# Side-chain replacements in a minibinder against a deazaflavin-dependent oxidoreductase

The target is a deazaflavin-dependent oxidoreductase of the nitroreductase family, from Actinomycetes.

Target sequence: MTETYENFDVNEFQRRLIEEFRENGGRVGGMFQDARLALLTTTGARTGLERTVPLAYLEVDGKPVMVASAMGGPKNPGWFHNIRRDPVVTVEVGTDRYRATAVLAEGEELDRLFAKVVEQQPAFADYQARTTRRIPVVVLHRLEPGPDAERGPGVTVSG

Starting binder sequence: GREKLDELAQELLESPKSLKDKIKRHHAALLVKDVAQDDDISDEDLEIMIKFIAEQVEELKNQ

Modelled complex:
């Protein structure tokens, strides 16, 4: 009856969540059905290996933001360490997939963005209350696809 | 060390008592994975995060 659950591990859980996200246009059912999620792919700070994590997707002032809450834990999450080393990331939300530059909000801008995040999802205030760490907010700035990747240099298809 | 992360992950996979517990267990499982993949975390910070995750697991077990 319960033997199949004894073989489940965290790697399998994360893998299946990512798979469901990608197969269903960015939607995941069950406990995440009321959450808007994104996949964030970063470069491991020491190893250089790609790491894909599902995160809450939020927008403030029309820009995607990611919040390094780590459930209100005392240290920043690994994906935040990765973007500190290499801020170029891949973002998946809905059926959209694009490269972006992650920019850390600082000072009064951090305060302003975090307040807007709390307005949208009050749980982030609870996370901040658990820790003395100032929970970072990262703004994602979409990178334009290179002209060579899409149609080559200087190509004009019409007269 | 990282062996403790594996133990915590296993404890998180036990059947949840409620939907709210299931949500919290899954968020904690994602955090375990994030910490395990953090290739730049110091040994000290690793132990701090393991302690935090263990506290979350204990809260879930004492519901």
């Amino acid at each position: 009856m319960t033997e199949t659950y004894e073989n489940f591990d965290v790697n399998e859980f994360q893998r299946r969540l990512i798979e469901e996200f990608r197969e269903n246009g960015g939607r995941v059912g069950g406990m995440f059905q009321d959450a808007r999620l994104a996949l964030l792919t970063t470069t491991g700070a020491r190893t250089g290996l790609e790491r894909t994590v599902p995160l809450a997707y939020l927008e403030v002032d029309g820009k995607p933001v990611m919040v390094a809450s780590a459930m209100g834990g005392p240290k920043n999450p690994g994906w935040f360490h990765n973007i500190r080393r290499d801020p170029v990331v891949t973002v998946e939300v809905g059926t959209d997939r694009y490269r972006a530059t992650a920019v850390l909000a600082e000072g009064e801008e951090l305060d302003r963005l975090f307040a807007k995040v709390v307005e949208q999802q009050p749980a982030f205030a609870d996370y901040q209350a658990r820790t003395t760490r100032r929970i970072p907010v990262v703004v994602l700035h979409r990178l334009e696809p290179g002209p060579d990747a899409e149609r080559g240099p200087g190509v004009t298809v019409s007269g | 060390g990282r062996e403790k992360l594996d133990e915590l992950a296993q404890e998180l996979l036990e059947s949840p008592k409620s939907l709210k517990d299931k949500i919290k267990r899954h968020h904690a499982a994602l955090l375990v994975k994030d910490v395990a993949q953090d290739d730049d975390i110091s040994d000290e910070d690793l132990e701090i995060m393991i302690k935090f995750i263990a506290e979350q697991v204990e809260e879930l077990k004492n519901q």

All structures and outcomes come from scoring computationally predicted complexes, and none has been checked by experiment.

## Trial 1: Asp38 to Leu

Binder Asp38, in the loop after helix 2, lies against target Gly78 and hydrogen bonds to target His81. With Leu here, the design is predicted to bind far worse.

Leu touches both residues but cannot form the hydrogen bond, and neighbouring binder Asp39 loses its salt bridge to target Arg51. These polar links probably help anchor the loop.

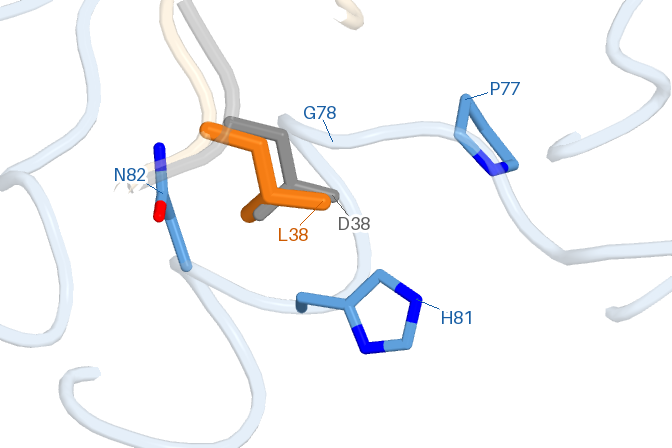
Asp38 to Leu, with the old side chain in gray, the new one in orange, and target Pro77, Gly78, His81 and Asn82 in blue. Each close-up shows one of several predicted models, with close polar atoms joined by dashes; the text follows the consensus of the predictions, so the two can differ.

## Trial 2: Leu31 to Ile

On binder helix 2, Leu31 rests against target Ala70 and Met71. Its isomer Ile is inferior by the score.

Ile keeps both partners, but binder Ala9 and Leu30 part from target Val10 and Leu17, respectively, and the hydrogen bond to target His81 disappears. Branching next to the backbone may alter how the helix sits.

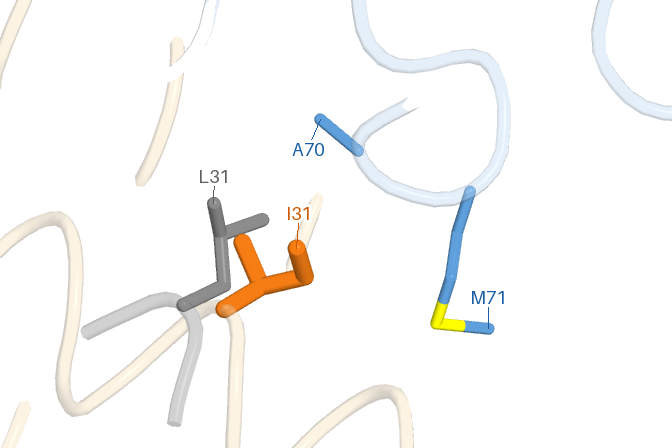
Leu31 to Ile, beside target Ala70 and Met71.

## Trial 3: Ala29 to Met

Binder Ala29, also on helix 2, contacts target Val10 and Phe13. The Met replacement comes out ahead in the prediction and enters the working design.

The binder shifts, placing Met against target Phe13, Met31 and Phe32. Binder Asp6 gains a hydrogen bond to the backbone of target Val10, while binder Lys22 and Ile23 leave target Met31. The longer nonpolar side chain probably fills this hydrophobic patch better, although the repositioning may also contribute.

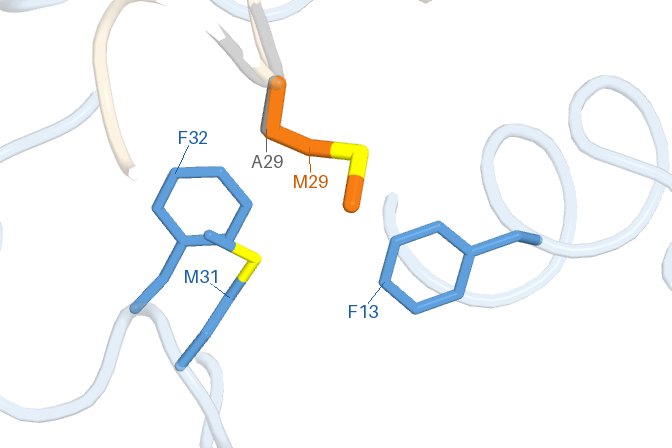
Ala29 to Met near target Phe13, Met31 and Phe32, with the previous binder superimposed on the new pose.

## Trial 4: Gln10 to Arg

Gln10, on binder helix 1, touches target Phe8. Replacement with Arg is predicted to be neutral and is not retained.

Arg stays on target Phe8 and also reaches target Tyr5. The extra aromatic contact may be too peripheral to matter.

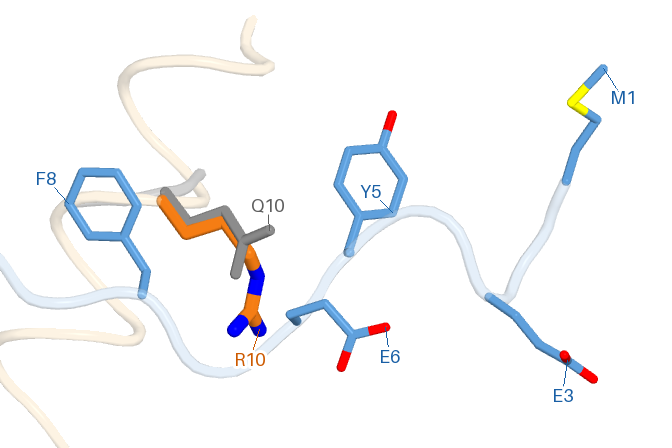
Gln10 to Arg, with target residues including Tyr5 and Phe8.

## Trial 5: Leu12 to Tyr

Binder Leu12, on helix 1, only grazes target Met31. Predicted affinity is lower with Tyr, so Leu stays.

The ring makes fuller contact with target Met31, and binder Lys33 reaches target Val10, but binder Met29 separates from target Phe13. The added bulk may disturb more useful packing nearby.

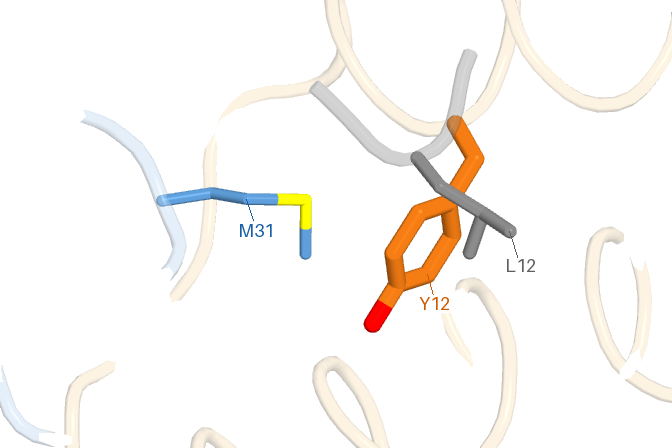
Leu12 to Tyr, next to target Met31.

## Trial 6: Phe52 to Val

From binder helix 3, Phe52 covers the target loop from Met71 to Pro74 and touches target Arg130. The Val variant comes out far behind in the prediction.

Val scarcely reaches target Met71 and Gly73, and the binder adopts a different pose. Glycines leave a loop's backbone exposed, offering a surface that a broad ring can probably cover much better than a short, branched side chain.

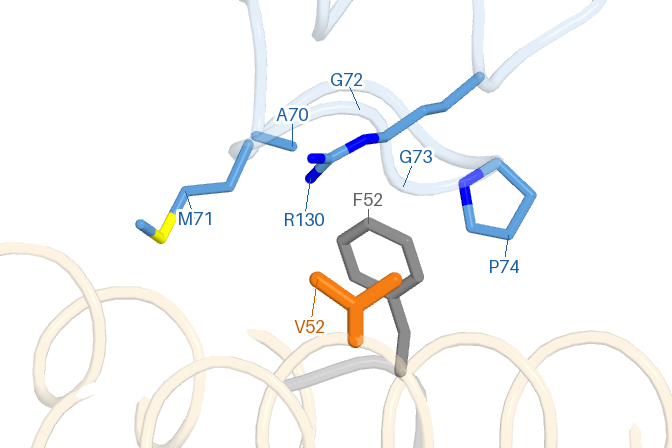
Phe52 to Val, with target Ala70 through Pro74 and Arg130.

## Trial 7: Ala28 to Ile

Binder Ala28, on helix 2, sits against target Met71. Ile at this position is predicted to be deleterious.

Ile touches the same residue, and binder Arg25 gains contact with target Met31. The contacts do not explain the decline, though Ile's lower helix propensity could play a part.

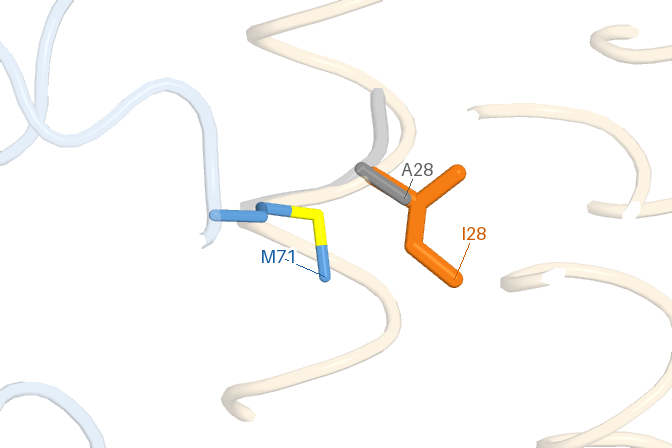
Ala28 to Ile, alongside target Met71.

## Trial 8: Met29 to Arg

In the working design, Met29 of helix 2 lies among target Phe13, Met31 and Phe32. With Arg, predicted affinity is much lower, and Met is kept.

Arg makes only glancing contact with target Met31. Its charged tip is probably unsuited to this nonpolar patch. Taken with Ala and Met, the result suggests that length helps here when the side chain is also hydrophobic.

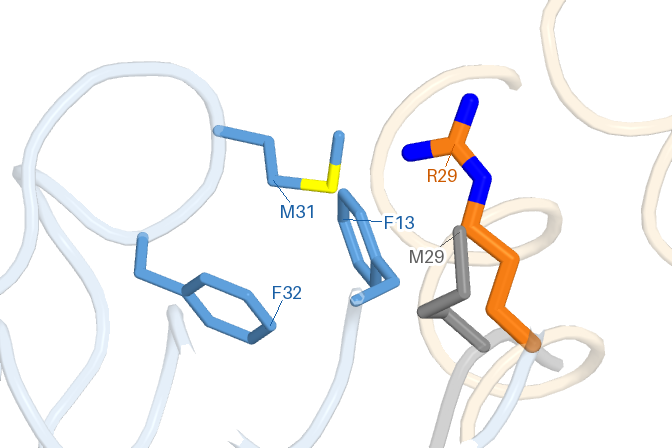
Met29 to Arg, near target Phe13, Met31 and Phe32.

## Trial 9: Asp38 to Leu

In the shifted pose that accompanies binder Met29, the binder's loop residue Asp38 merely brushes target Gly78. On this background, Leu is inferior by the score.

Leu settles against target Gly78 and binder Lys22 meets target Asp34, but binder Asp40 loses its hydrogen bond to the backbone of target Arg46. In both trials of Leu38, a neighbour gives up a polar link, suggesting that Asp helps maintain the binder loop's arrangement.

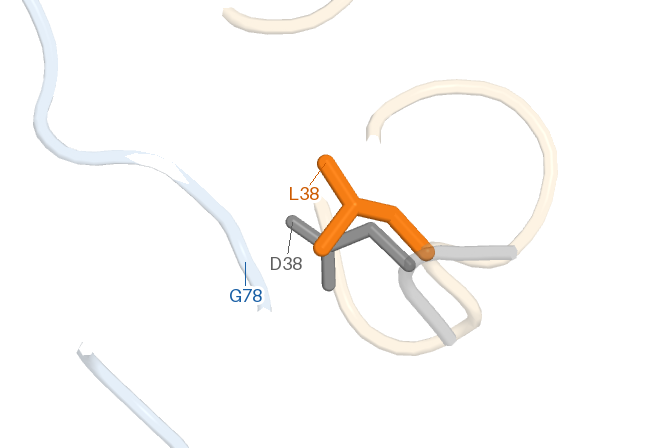
Asp38 to Leu, beside target Gly78.

## Trial 10: Lys33 to Met

Lys33, on binder helix 2, contacts target Phe13 and Gln14. The Met variant is predicted to bind better and becomes the working design, which now carries Met29 and Met33.

Met keeps both contacts and adds target Leu17, Phe32 and Pro54. Elsewhere, binder Lys24 reaches target Tyr127 and binder Gln37 reaches target Val53. Met is long and flexible like Lys but uncharged, which probably lets it enter the hydrophobic patch without the cost of burying a charge.

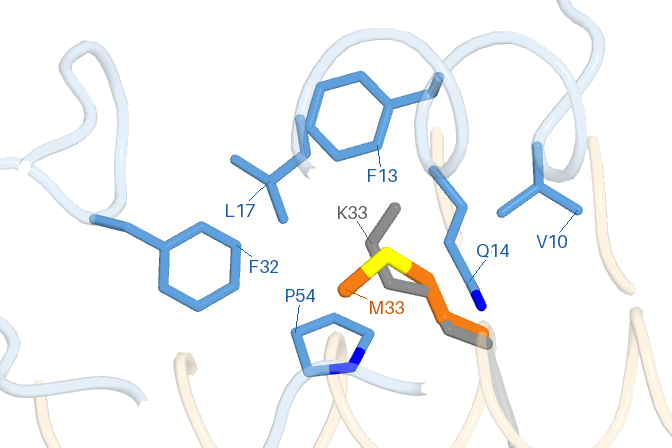
Lys33 to Met, with target Val10, Phe13, Gln14, Leu17, Phe32 and Pro54.

## Trial 11: Asp45 to Arg

Binder Asp45, on helix 3, forms a salt bridge with target Lys75. Reversing its charge with Arg leaves predicted affinity about the same, and Asp is retained.

Arg still touches target Lys75 and hydrogen bonds to target His81, while binder Asp38 loses a salt bridge to target Arg51. The new bond may offset the lost ion pairs, or those pairs may contribute little.

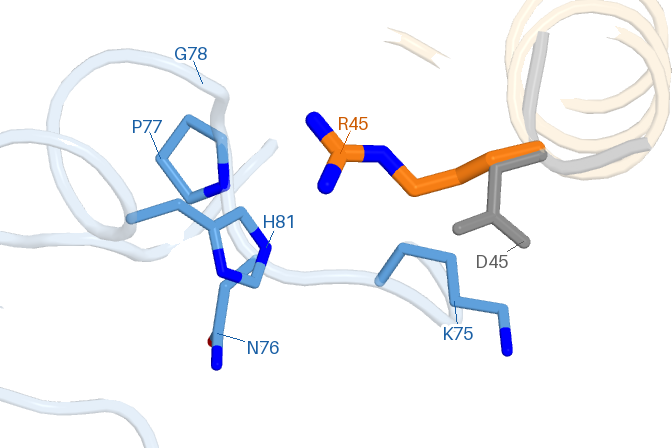
Asp45 to Arg, with target Lys75 through Gly78 and His81.

## Trial 12: Asp39 to Gln

In the binder loop, Asp39 pairs with the charge of target Arg51 and hydrogen bonds through its own backbone to target Arg46. Gln is equivalent by the score and is not adopted.

Gln trades those links for a hydrogen bond to target Arg51. Binder Asp40 gains contact with target Gly44 and Thr47 but loses its bond to the backbone of target Ala45. An uncharged polar side chain apparently suffices here.

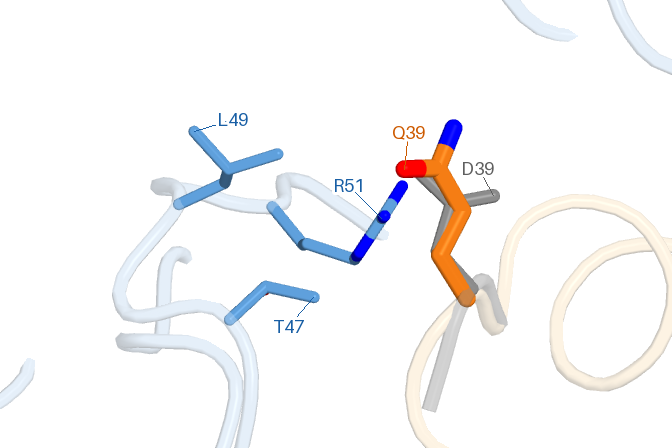
Asp39 to Gln, near target Thr47, Leu49 and Arg51.

## Trial 13: Lys51 to Glu

Lys51, on binder helix 3, has no consistent partner on the target. The Glu variant comes out level in the prediction, leaving the working design unchanged.

Glu also finds no lasting contact, which probably explains why either charge is tolerated. Binder Ile48 separates from target Pro74 without evident cost.

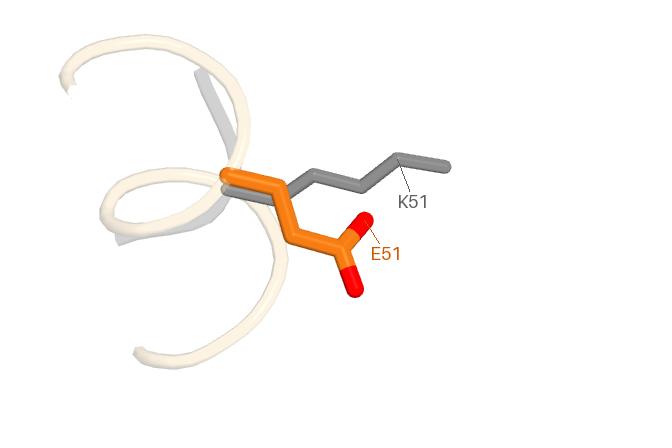
Lys51 to Glu, with no target residue near enough to show.

## Trial 14: Gln37 to Glu

At the end of binder helix 2, Gln37 touches target Val53, hydrogen bonds to the backbone of target Thr52, and uses its own backbone to bond with target Arg51. Glu is predicted to be neutral and is not carried forward.

Of these links, only the one to target Thr52 disappears, although binder Asp38 also loses its salt bridge to target Arg51. The similar shapes of Gln and Glu may preserve enough of the fit.

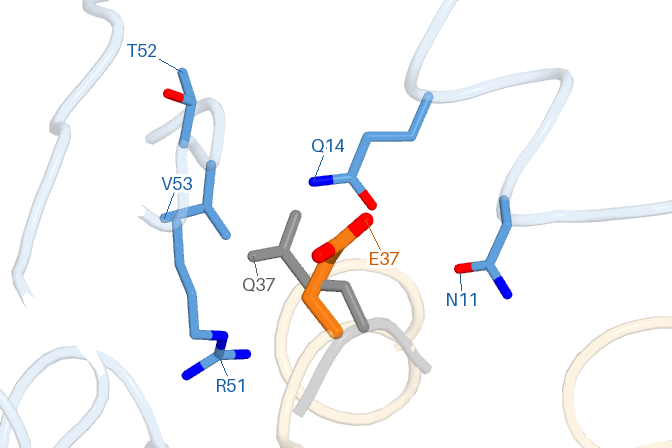
Gln37 to Glu, with target Asn11, Gln14, Arg51, Thr52 and Val53.

## Trial 15: Asp40 to Trp

Binder loop residue Asp40 forms salt bridges with target Arg46 and Arg51 and hydrogen bonds to the target backbone at Ala45 and Arg46. The Trp variant is predicted to bind about equally well, and Asp remains.

Trp gives up those bonds and lies against target Ala45 and His81. Binder His27 and Asp38 also lose polar links, to target Gln121 and Arg51, respectively. Packing by the large ring may compensate, but the contacts do not clearly explain this tolerance.

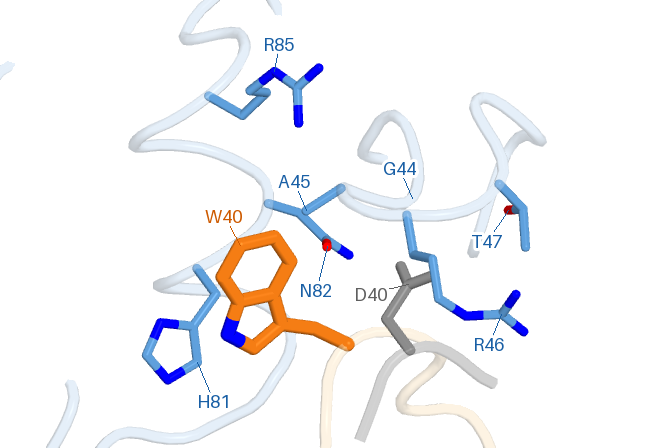
Asp40 to Trp, with target residues including Ala45, Arg46 and His81.

## Trial 16: Asp34 to Met

Binder Asp34, on helix 2, hydrogen bonds to the target backbone at Gly78 and Trp79. Met leaves the score essentially unchanged and is not kept.

Met rests on target Trp79 instead, while binder Met33 loses touch with target Pro54. Nonpolar contact may roughly substitute for the hydrogen bonds, whose benefit is reduced by the cost of stripping water from Asp.

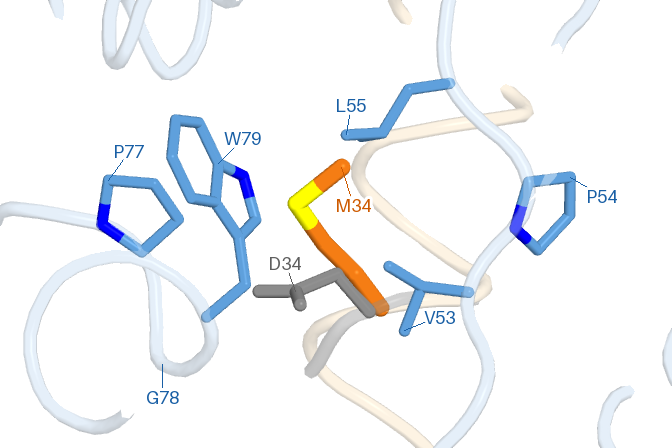
Asp34 to Met, with target Val53 through Leu55 and Pro77 through Trp79.

## Trial 17: Met49 to Asp

Met49, on binder helix 3, lies against target Lys75. Predicted affinity is similar with Asp, so the working design stands.

Asp forms a salt bridge with that lysine, but binder Met33, Gln37 and Asp38 lose links to target Leu17, Thr52 and Arg51, respectively. The gain and the losses may cancel.

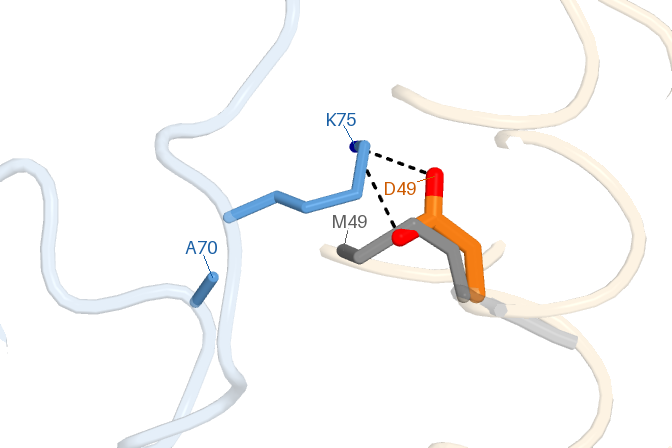
Met49 to Asp, near target Ala70 and Lys75.

## The final design and what the target favors

The best design combines Ala29 to Met with Lys33 to Met. It is far superior to the starting design by the score, and its interface is predicted with confidence.

Final binder sequence: GREKLDELAQELLESPKSLKDKIKRHHAMLLVMDVAQDDDISDEDLEIMIKFIAEQVEELKNQ

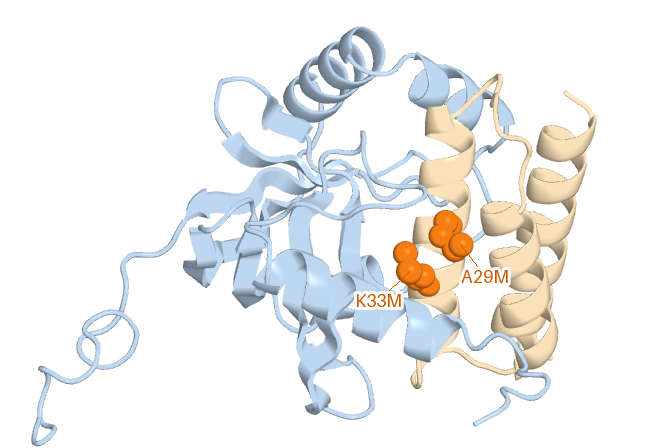
The final complex, with the target in pale blue, the binder in pale orange, and binder Met29 and Met33 as orange spheres.

The predictions favor long, flexible, nonpolar side chains at binder positions 29 and 33, facing the patch formed by target Phe13, Leu17, Met31, Phe32 and Pro54. Around target Met71 and the glycines that follow it, they favor a broad aromatic ring at binder position 52, Leu at 31 and a small residue at 28. In the binder loop near target Arg46 and Arg51, Asp is preferred to Leu at position 38.

The predictions argue against positive charge at binder positions 29 and 33, Val at 52, Ile at 28 or 31, and Tyr at 12. Binder positions 10, 34, 37, 39, 40, 45, 49 and 51 each tolerate the single replacement tried, without benefit. Overall, the modelled interface rewards well-fitted hydrophobic packing more than added salt bridges or peripheral contacts.